The target is a thioredoxin-like fold domain-containing protein from Desulfofundulus.

Target sequence: MGKRVNILIFGTTPPCQKCLQAEKEARQAAARFPPGEVAVEKQDALSETGQKYGIVITPAVVMNGRVVSAGRLLKEPELVELIRKEMGD

Starting nanobody, numbered sequentially rather than by an antibody scheme: QVQLVETGGGLVQAGGSLRLSCATSGFILSEYDTGWYRQAPGKERELVASIDDDGDTYYADSVKGRFTISRDNAKNTISLEMNSLKPDDTAVYYCNIQNNLILGRDNWGQGTQVTVSS

Modelled complex:
């Protein structure tokens, strides 16, 4: 997976305020990379996928199958660095 | 046992004001993000305003400058001051815990109806 990064943003339905901001930050971070290299998808934390990762506090961020944050808002600069690390930079 | 109970709704003319109150119990209010939501007929429930555990507040664009959320930890109360009300603000208003799935998802109250007439 080292060349493409898939980001799942877990939130509630209806979304919490920090959940909305987490999605915004992630999409802004992804826009810093060439098209097709970073994908962002929003998921409900109570979905089957959210339960698989044990998400009980939102927002939560899963990057290529690894939980990188739960309950803490990741801002764009930190997300860019995490994405670069995941890519192998 | 977590409870959140909404009061203060009513019928008001456009341009008027209302203050909603949310009585909380069963959790330590200052430790959680909480917010006010609303649901108009035929629409999904939406976040209107929130206050986090640090006391920072956030508002939907449609209510910025008109609504104010506040929290009184000693009285276990969350309030929503609504000014310059518009007919589009007509909805059932709910309060809840935002970001804890164990405590917040199943504790929606009955809500309080706000109706803004032209």
């Amino acid at each position: 997976m080292g060349k493409r990064v898939n980001i799942l943003i877990f939130g509630t339905t209806p979304p919490c305020q920090k959940c909305l901001q987490a999605e915004k930050e992630a999409r802004q971070a992804a826009a810093r990379f060439p098209p097709g290299e970073v994908a962002v998808e929003k998921q409900d934390a109570l979905s089957e996928t959210g339960q698989k990762y044990g998400i009980v506090i939102t927002p939560a961020v899963v990057m290529n199958g690894r939980v990188v944050s739960a309950g803490r808002l990741l801002k764009e600069p930190e997300l860019v660095e995490l994405i670069r690390k995941e890519m192998g930079d | 046992q977590v409870q959140l109970v909404e009061t203060g709704g009513g019928l008001v003319q456009a341009g008027g004001s209302l203050r909603l109150s949310c009585a909380t119990s069963g959790f330590i209010l200052s430790e959680y993000d909480t917010g006010w939501y609303r649901q108009a007929p035929g629409k999904e429930r939406e976040l209107v305003a929130s206050i986090d555990d640090d006391g920072d507040t956030y508002y939907a664009d449609s209510v910025k400058g008109r609504f104010t959320i506040s929290r009184d930890n000693a009285k276990n109360t969350i309030s929503l001051e609504m000014n310059s009300l518009k007919p589009d603000d007509t909805a059932v208003y709910y309060c809840n815990i935002q970001n804890n799935l164990i405590l917040g998802r199943d504790n929606w109250g009955q809500g309080t109806q706000v109706t803004v007439s032209s």

All structures and outcomes here are predicted by computer, and none has been checked in the laboratory.

What happens when G104F puts an aromatic ring into the binder's CDR3? The design is far superior by the score and becomes the template, the best design so far and the basis for further changes. The starting nanobody cannot be placed on the target with confidence, whereas this one can, with F104 resting against target T12, T13 and P14. Threonine methyl groups and a proline ring offer nonpolar surface, which probably gives phenylalanine a foothold that glycine lacks.

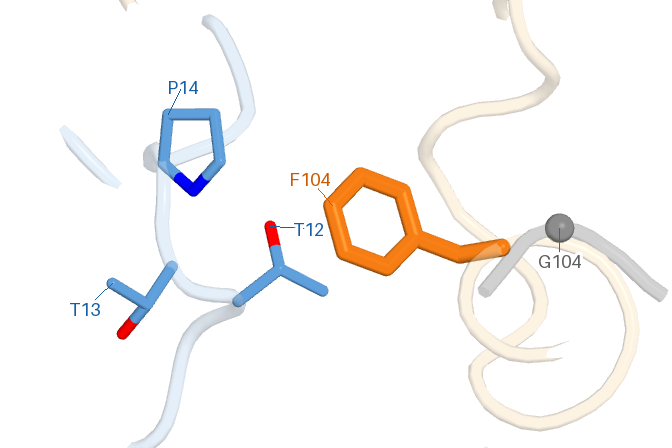
G104F is shown beside target T12, T13 and P14, with the old side chain in gray, the new one in orange and target residues in blue. In every panel, a dashed line is a polar contact in that particular model; the description keeps to bonds found in a majority of the models.

How does the binder respond to S50R in CDR2? By the score it is far inferior, and the template stays as it is. Binder S50 makes a hydrogen bond to target Q17, but with arginine there the complex has no reliable pose. A serine within bonding distance of the target may leave little room for a long, charged replacement.

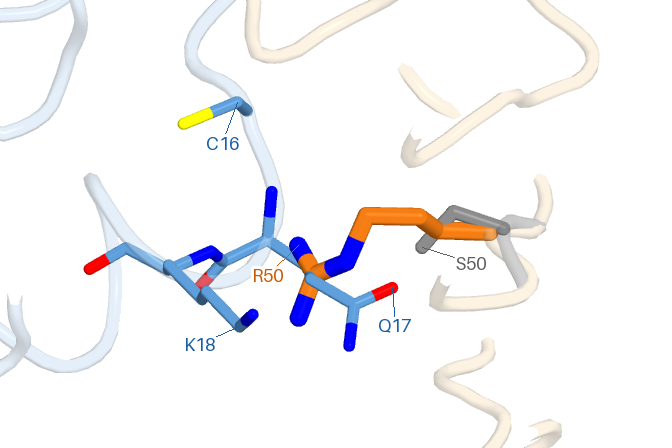
S50R is laid onto the earlier design's pose, near target C16, Q17 and K18.

What does removing a negative charge from CDR2 with D56N do? The score is essentially unchanged, and the change is not kept. Binder D56 only grazes target Q17, and N56 has no lasting contact at all. A salt bridge between binder D52 and target K18 also disappears, so neither contact seems essential.

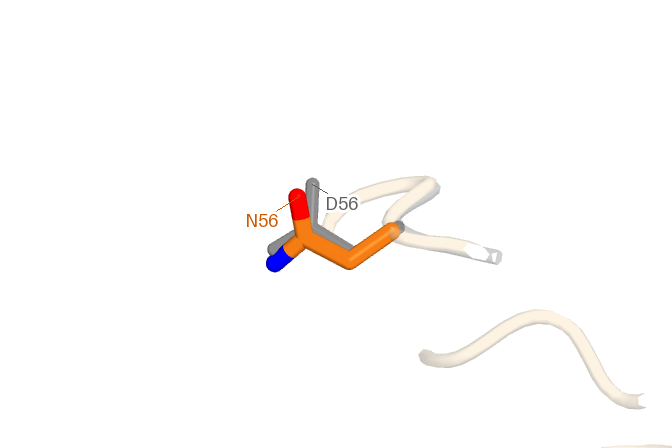
D56N is shown with no target residue close enough to be drawn.

What about Y58K+L101D, which introduces charges into CDR2 and CDR3 together? This pair is far inferior by the score and is dropped. In the template, binder Y58 lies against target Q17 and L20, while binder L101 nestles against target A45, L46 and V56 and makes a backbone-to-backbone hydrogen bond with V56. After the changes, no dependable pose remains. Placing aspartate among nonpolar side chains is a plausible cause, but this round cannot separate it from the effect of the lysine.

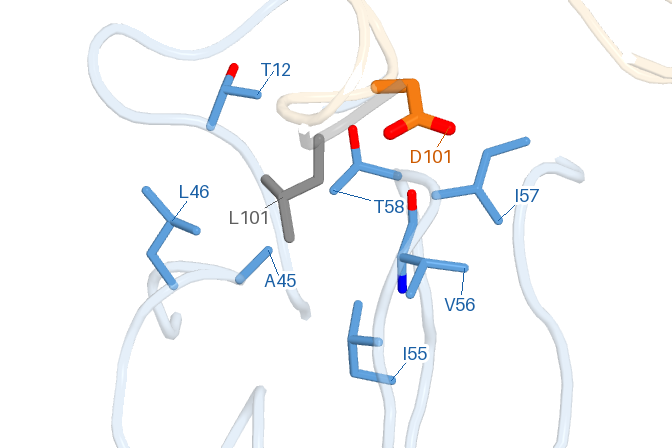
L101D is shown with target T12, A45, L46, I55, V56, I57 and T58.

How does Y58F fare at the same CDR2 position? It comes out level with the template, which keeps its tyrosine. Binder F58 covers target Q17 and L20 just as Y58 does. The two side chains differ only by a hydroxyl group, so that group appears to contribute little here.

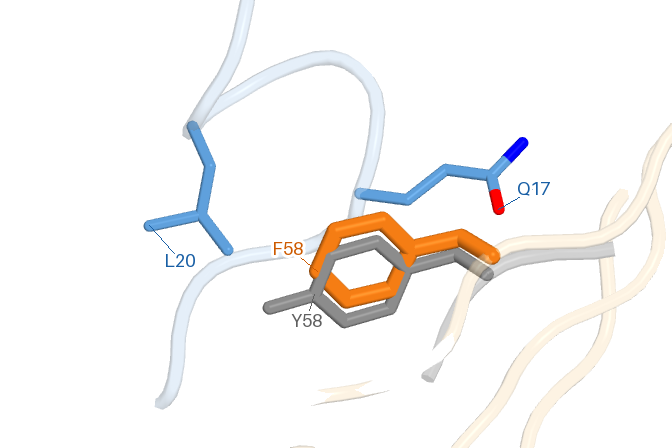
Y58F is shown next to target Q17 and L20.

What follows when S50T adds a methyl group in CDR2? The result is superior by the score and becomes the template. Binder position 50 trades its hydrogen bond to target Q17 for packing against the same residue. Elsewhere, binder Q98 gains a hydrogen bond to the backbone of target Q17, and binder framework residue W108 settles against target P14. The benefit may come from this wider adjustment as much as from the methyl group itself.

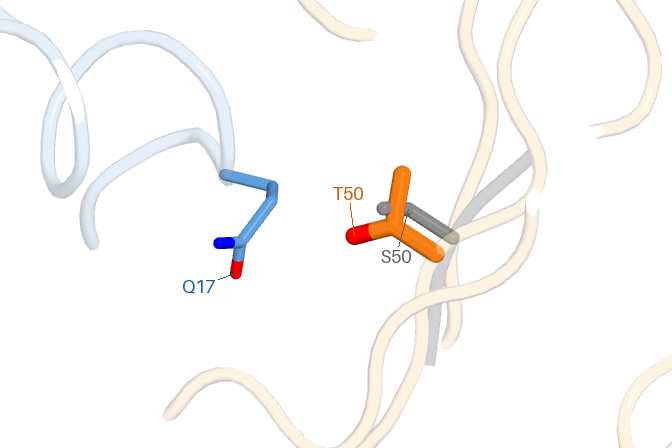
S50T is shown beside target Q17.

What is the effect of L101R in CDR3? The score rates it far inferior, so leucine stays. Binder L101 has both its packing against target A45, L46 and V56 and its backbone bond to V56, while R101 holds no stable contact. The pose moves, and binder F104 comes away from target T13 and P14. This nonpolar patch seems poorly suited to a long, charged side chain, and disturbing it affects more than one part of the loop.

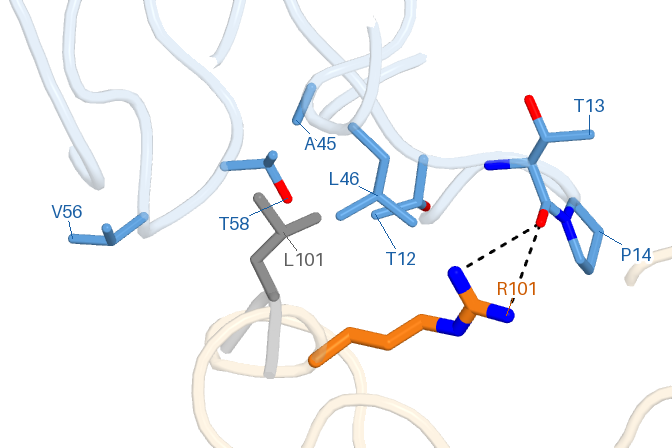
L101R is shown with target T12, T13, P14, A45, L46, V56 and T58.

Where does T50L+N100S, with a change in each of CDR2 and CDR3, leave the design? It is far inferior by the score, and neither change is carried forward. Beforehand, binder T50 presses on target Q17 and binder N100 merely brushes target V56. Afterward, the binder cannot be positioned with confidence. Crowding by leucine would agree with the arginine result at position 50, although a role for N100 in shaping CDR3 cannot be excluded.

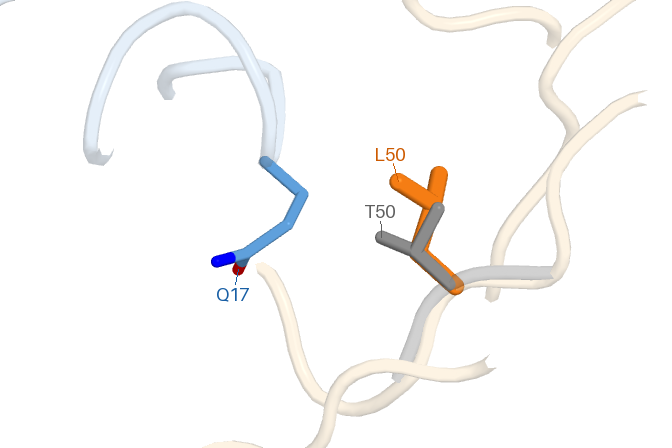
T50L is laid onto the earlier design's pose, beside target Q17.

What comes of N99H in CDR3? This variant is inferior by the score and is set aside. Binder N99 bonds to the backbone of target T58 through both its own backbone and its side chain. H99 preserves those links, adds another hydrogen bond to T58 and packs against target C16 and K18. However, binder Q98 loses its bond to the backbone of target Q17. The rigid ring may be unsettling its neighbor, and the added contacts evidently do not compensate.

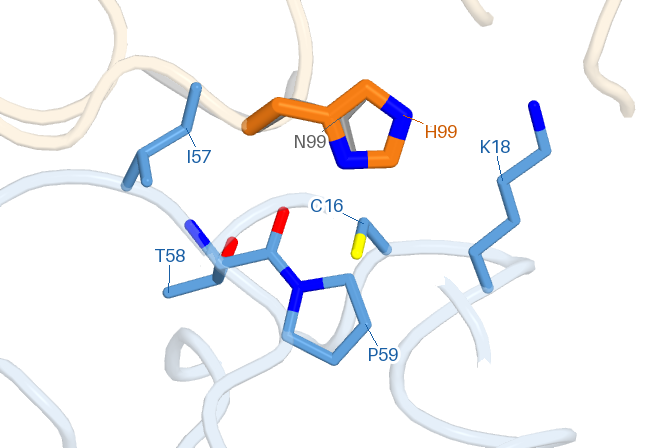
N99H is shown among target C16, K18, I57, T58 and P59.

How do two CDR3 changes, N99G+L101I, work together? The pair is superior by the score, and both enter the template. Binder G99 gives up the asparagine's side-chain bond but retains the backbone pairing with target T58, and its backbone makes a further hydrogen bond to that residue. Binder I101 reproduces the leucine's packing on target A45, L46 and V56, along with the backbone bond to V56. The loop may simply fit the target's backbone more comfortably, but neither change can be credited alone from this round.

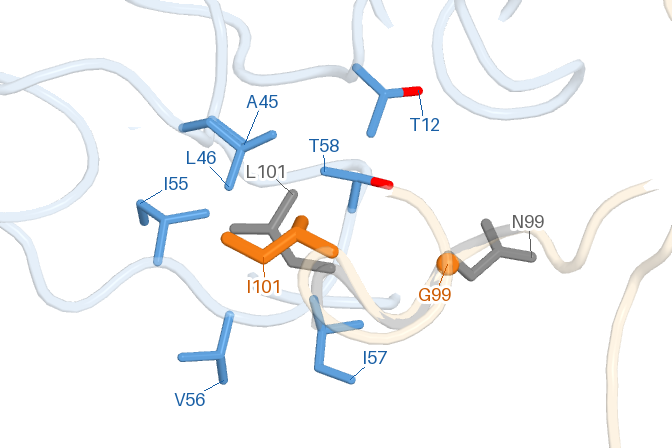
N99G+L101I is shown with target T12, A45, L46, I55, V56, I57 and T58.

What if F104G returns that CDR3 position to its starting residue? The design is far inferior by the score, so F104 remains. The ring's packing against target T12, T13 and P14 vanishes, and glycine makes no persistent contact in its place. Other contacts appear: binder Y37 bonds to the backbone of target P15, binder D52 forms a salt bridge with target K18, and binder I101 packs on target T58. They do not make up for the loss, which supports the ring's role as an anchor.

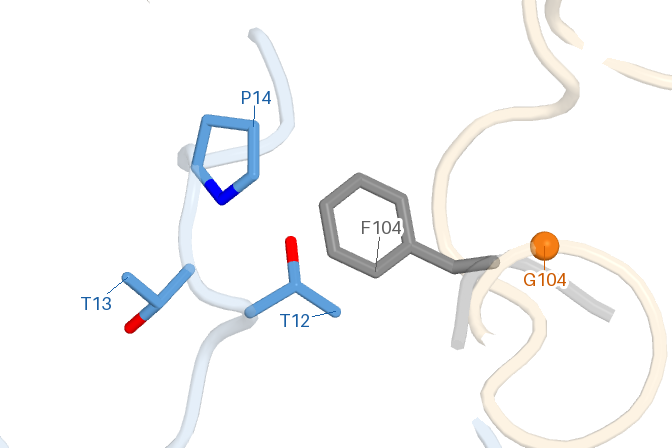
F104G is shown beside target T12, T13 and P14.

And what if T50S restores the original serine in CDR2? The score barely moves, and the template keeps threonine. Binder position 50 switches from packing on target Q17 back to hydrogen bonding with it. Threonine's earlier advantage does not show up now that CDR3 has changed, and the contacts do not reveal why. Either small hydroxyl-bearing residue serves in this setting.

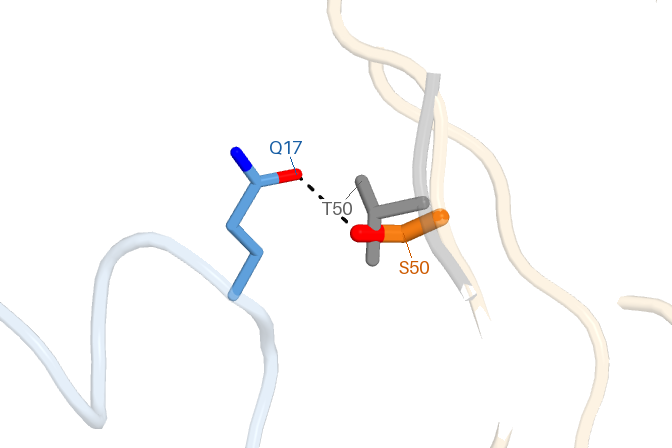
T50S is shown next to target Q17.

What does a long polar side chain do in CDR3, as in G99Q? It roughly ties with the template, which retains glycine. Binder Q99 keeps the backbone bonds to target T58, and its side chain packs on T58 and bonds to the backbones of target T58 and G71. These extras bring no clear gain. Since glutamine fits as well as glycine, size alone is unlikely to explain the histidine result, and the backbone pairing is what all these variants share.

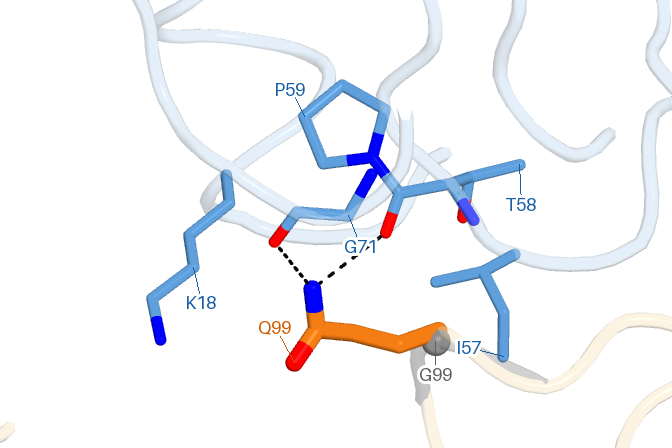
G99Q is shown among target K18, I57, T58, P59 and G71.

How does the interface take I101W, an aromatic change in CDR3? By the score the variant is far inferior, and isoleucine stays. Binder W101 still packs on target A45, L46 and V56, keeps the backbone bond to V56 and adds a bond to the backbone of target I55. Binder Y37, N100 and I102 also gain contacts, with target P15, I57 and V56 respectively. Yet binder G99 loses one hydrogen bond to target T58, and binder R105 leaves target L46. The bulky ring may push the loop out of its preferred fit, though the contacts only partly explain so large a drop.

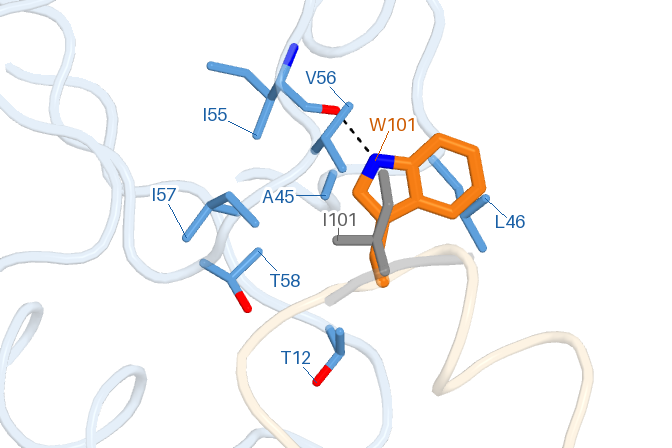
I101W is shown with target T12, A45, L46, I55, V56, I57 and T58.

What happens when Y58K+F104L replaces aromatic residues in both CDR2 and CDR3? The combination is inferior by the score and is not adopted. Binder K58 packs on target Q17 as the tyrosine does, but L104 only skims target T12, where F104 spans T12, T13 and P14. New contacts from binder Y37, N100 and I101 to target P15, I57 and T12, respectively, do not offset this. The lost ring at 104 is the likelier cause, given the glycine result there, but lysine may share responsibility.

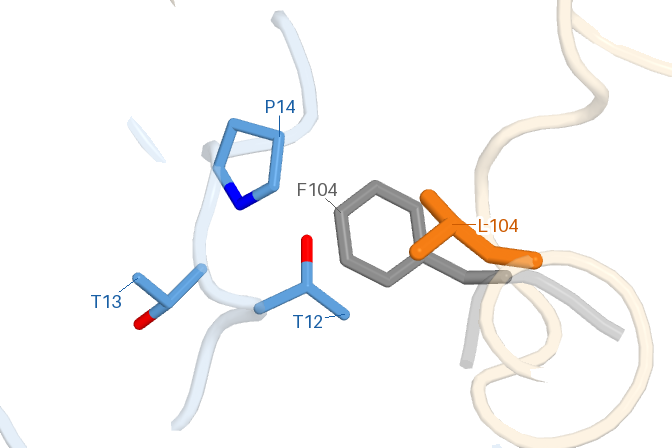
F104L is shown beside target T12, T13 and P14.

What does exchanging one positive residue for another with R105K do in CDR3? The two designs are about equal by the score, and arginine is retained. Binder R105 and K105 both lie against target L46. Leucine has no charge to pair with, so the contact probably relies on the hydrocarbon stretch that both side chains possess.

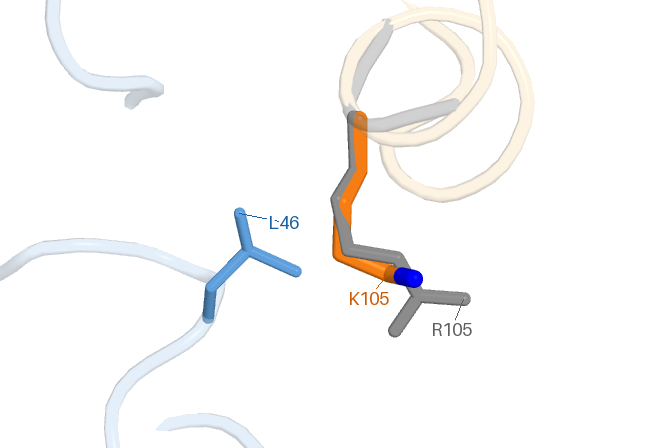
R105K is shown next to target L46.

How does D33T+D53V, which removes acidic residues from CDR1 and CDR2, turn out? It is inferior by the score, leaving the template unchanged. Binder D33 forms a salt bridge with target K18, and binder D53 lightly touches the same lysine. Neither T33 nor V53 maintains a contact with the target. Losing the salt bridge is the natural explanation, although the two changes are not tested separately.

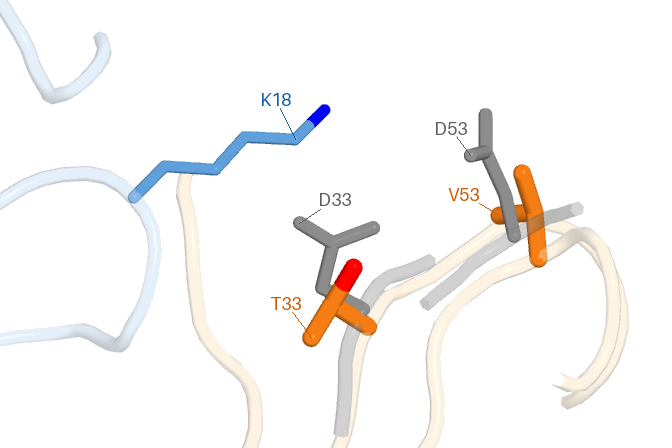
D33T+D53V is shown near target K18.

The best design overall carries S50T+N99G+L101I+G104F. It is far superior to the starting nanobody by the score, and its interface is predicted with confidence.

Its sequence is: QVQLVETGGGLVQAGGSLRLSCATSGFILSEYDTGWYRQAPGKERELVATIDDDGDTYYADSVKGRFTISRDNAKNTISLEMNSLKPDDTAVYYCNIQGNIILFRDNWGQGTQVTVSS

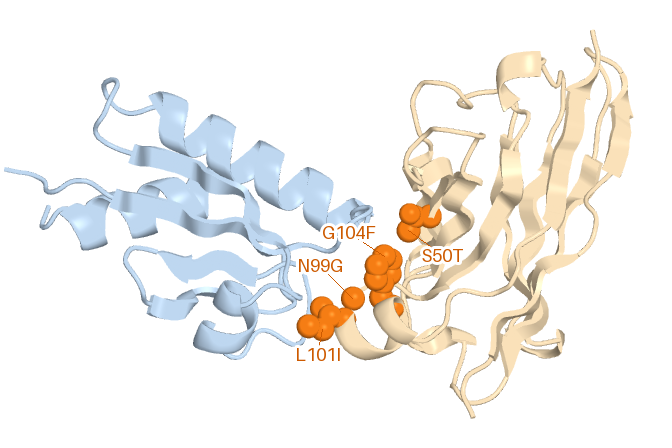
The whole final complex is shown with the target in pale blue, the binder in pale orange and the side chains that differ from the start as orange spheres.

For this target, the predictions favor a CDR3 with two nonpolar anchors. One is phenylalanine at binder position 104, covering target T12, T13 and P14, with framework residues Y37, R45 and W108 also gathering around that proline. The other is a medium-sized aliphatic residue at 101, isoleucine or leucine, against target A45, L46 and V56. Backbone hydrogen bonds from binder 99 and 101 to target T58 and V56 hold the loop alongside the target. Glycine or glutamine suits position 99, and arginine or lysine suits 105.

Around target Q17, the predictions favor a small threonine or serine at binder position 50, accept tyrosine or phenylalanine at 58, and include support from binder L47 and Q98. They also favor keeping the acidic pair at binder 33 and 53, with D33 bridging to target K18. They argue against charge or great bulk at 101, large side chains at 50, histidine at 99 and removal of the ring at 104. Extra contacts alone are a poor guide, since several variants gain them while disturbing these central ones and come out inferior.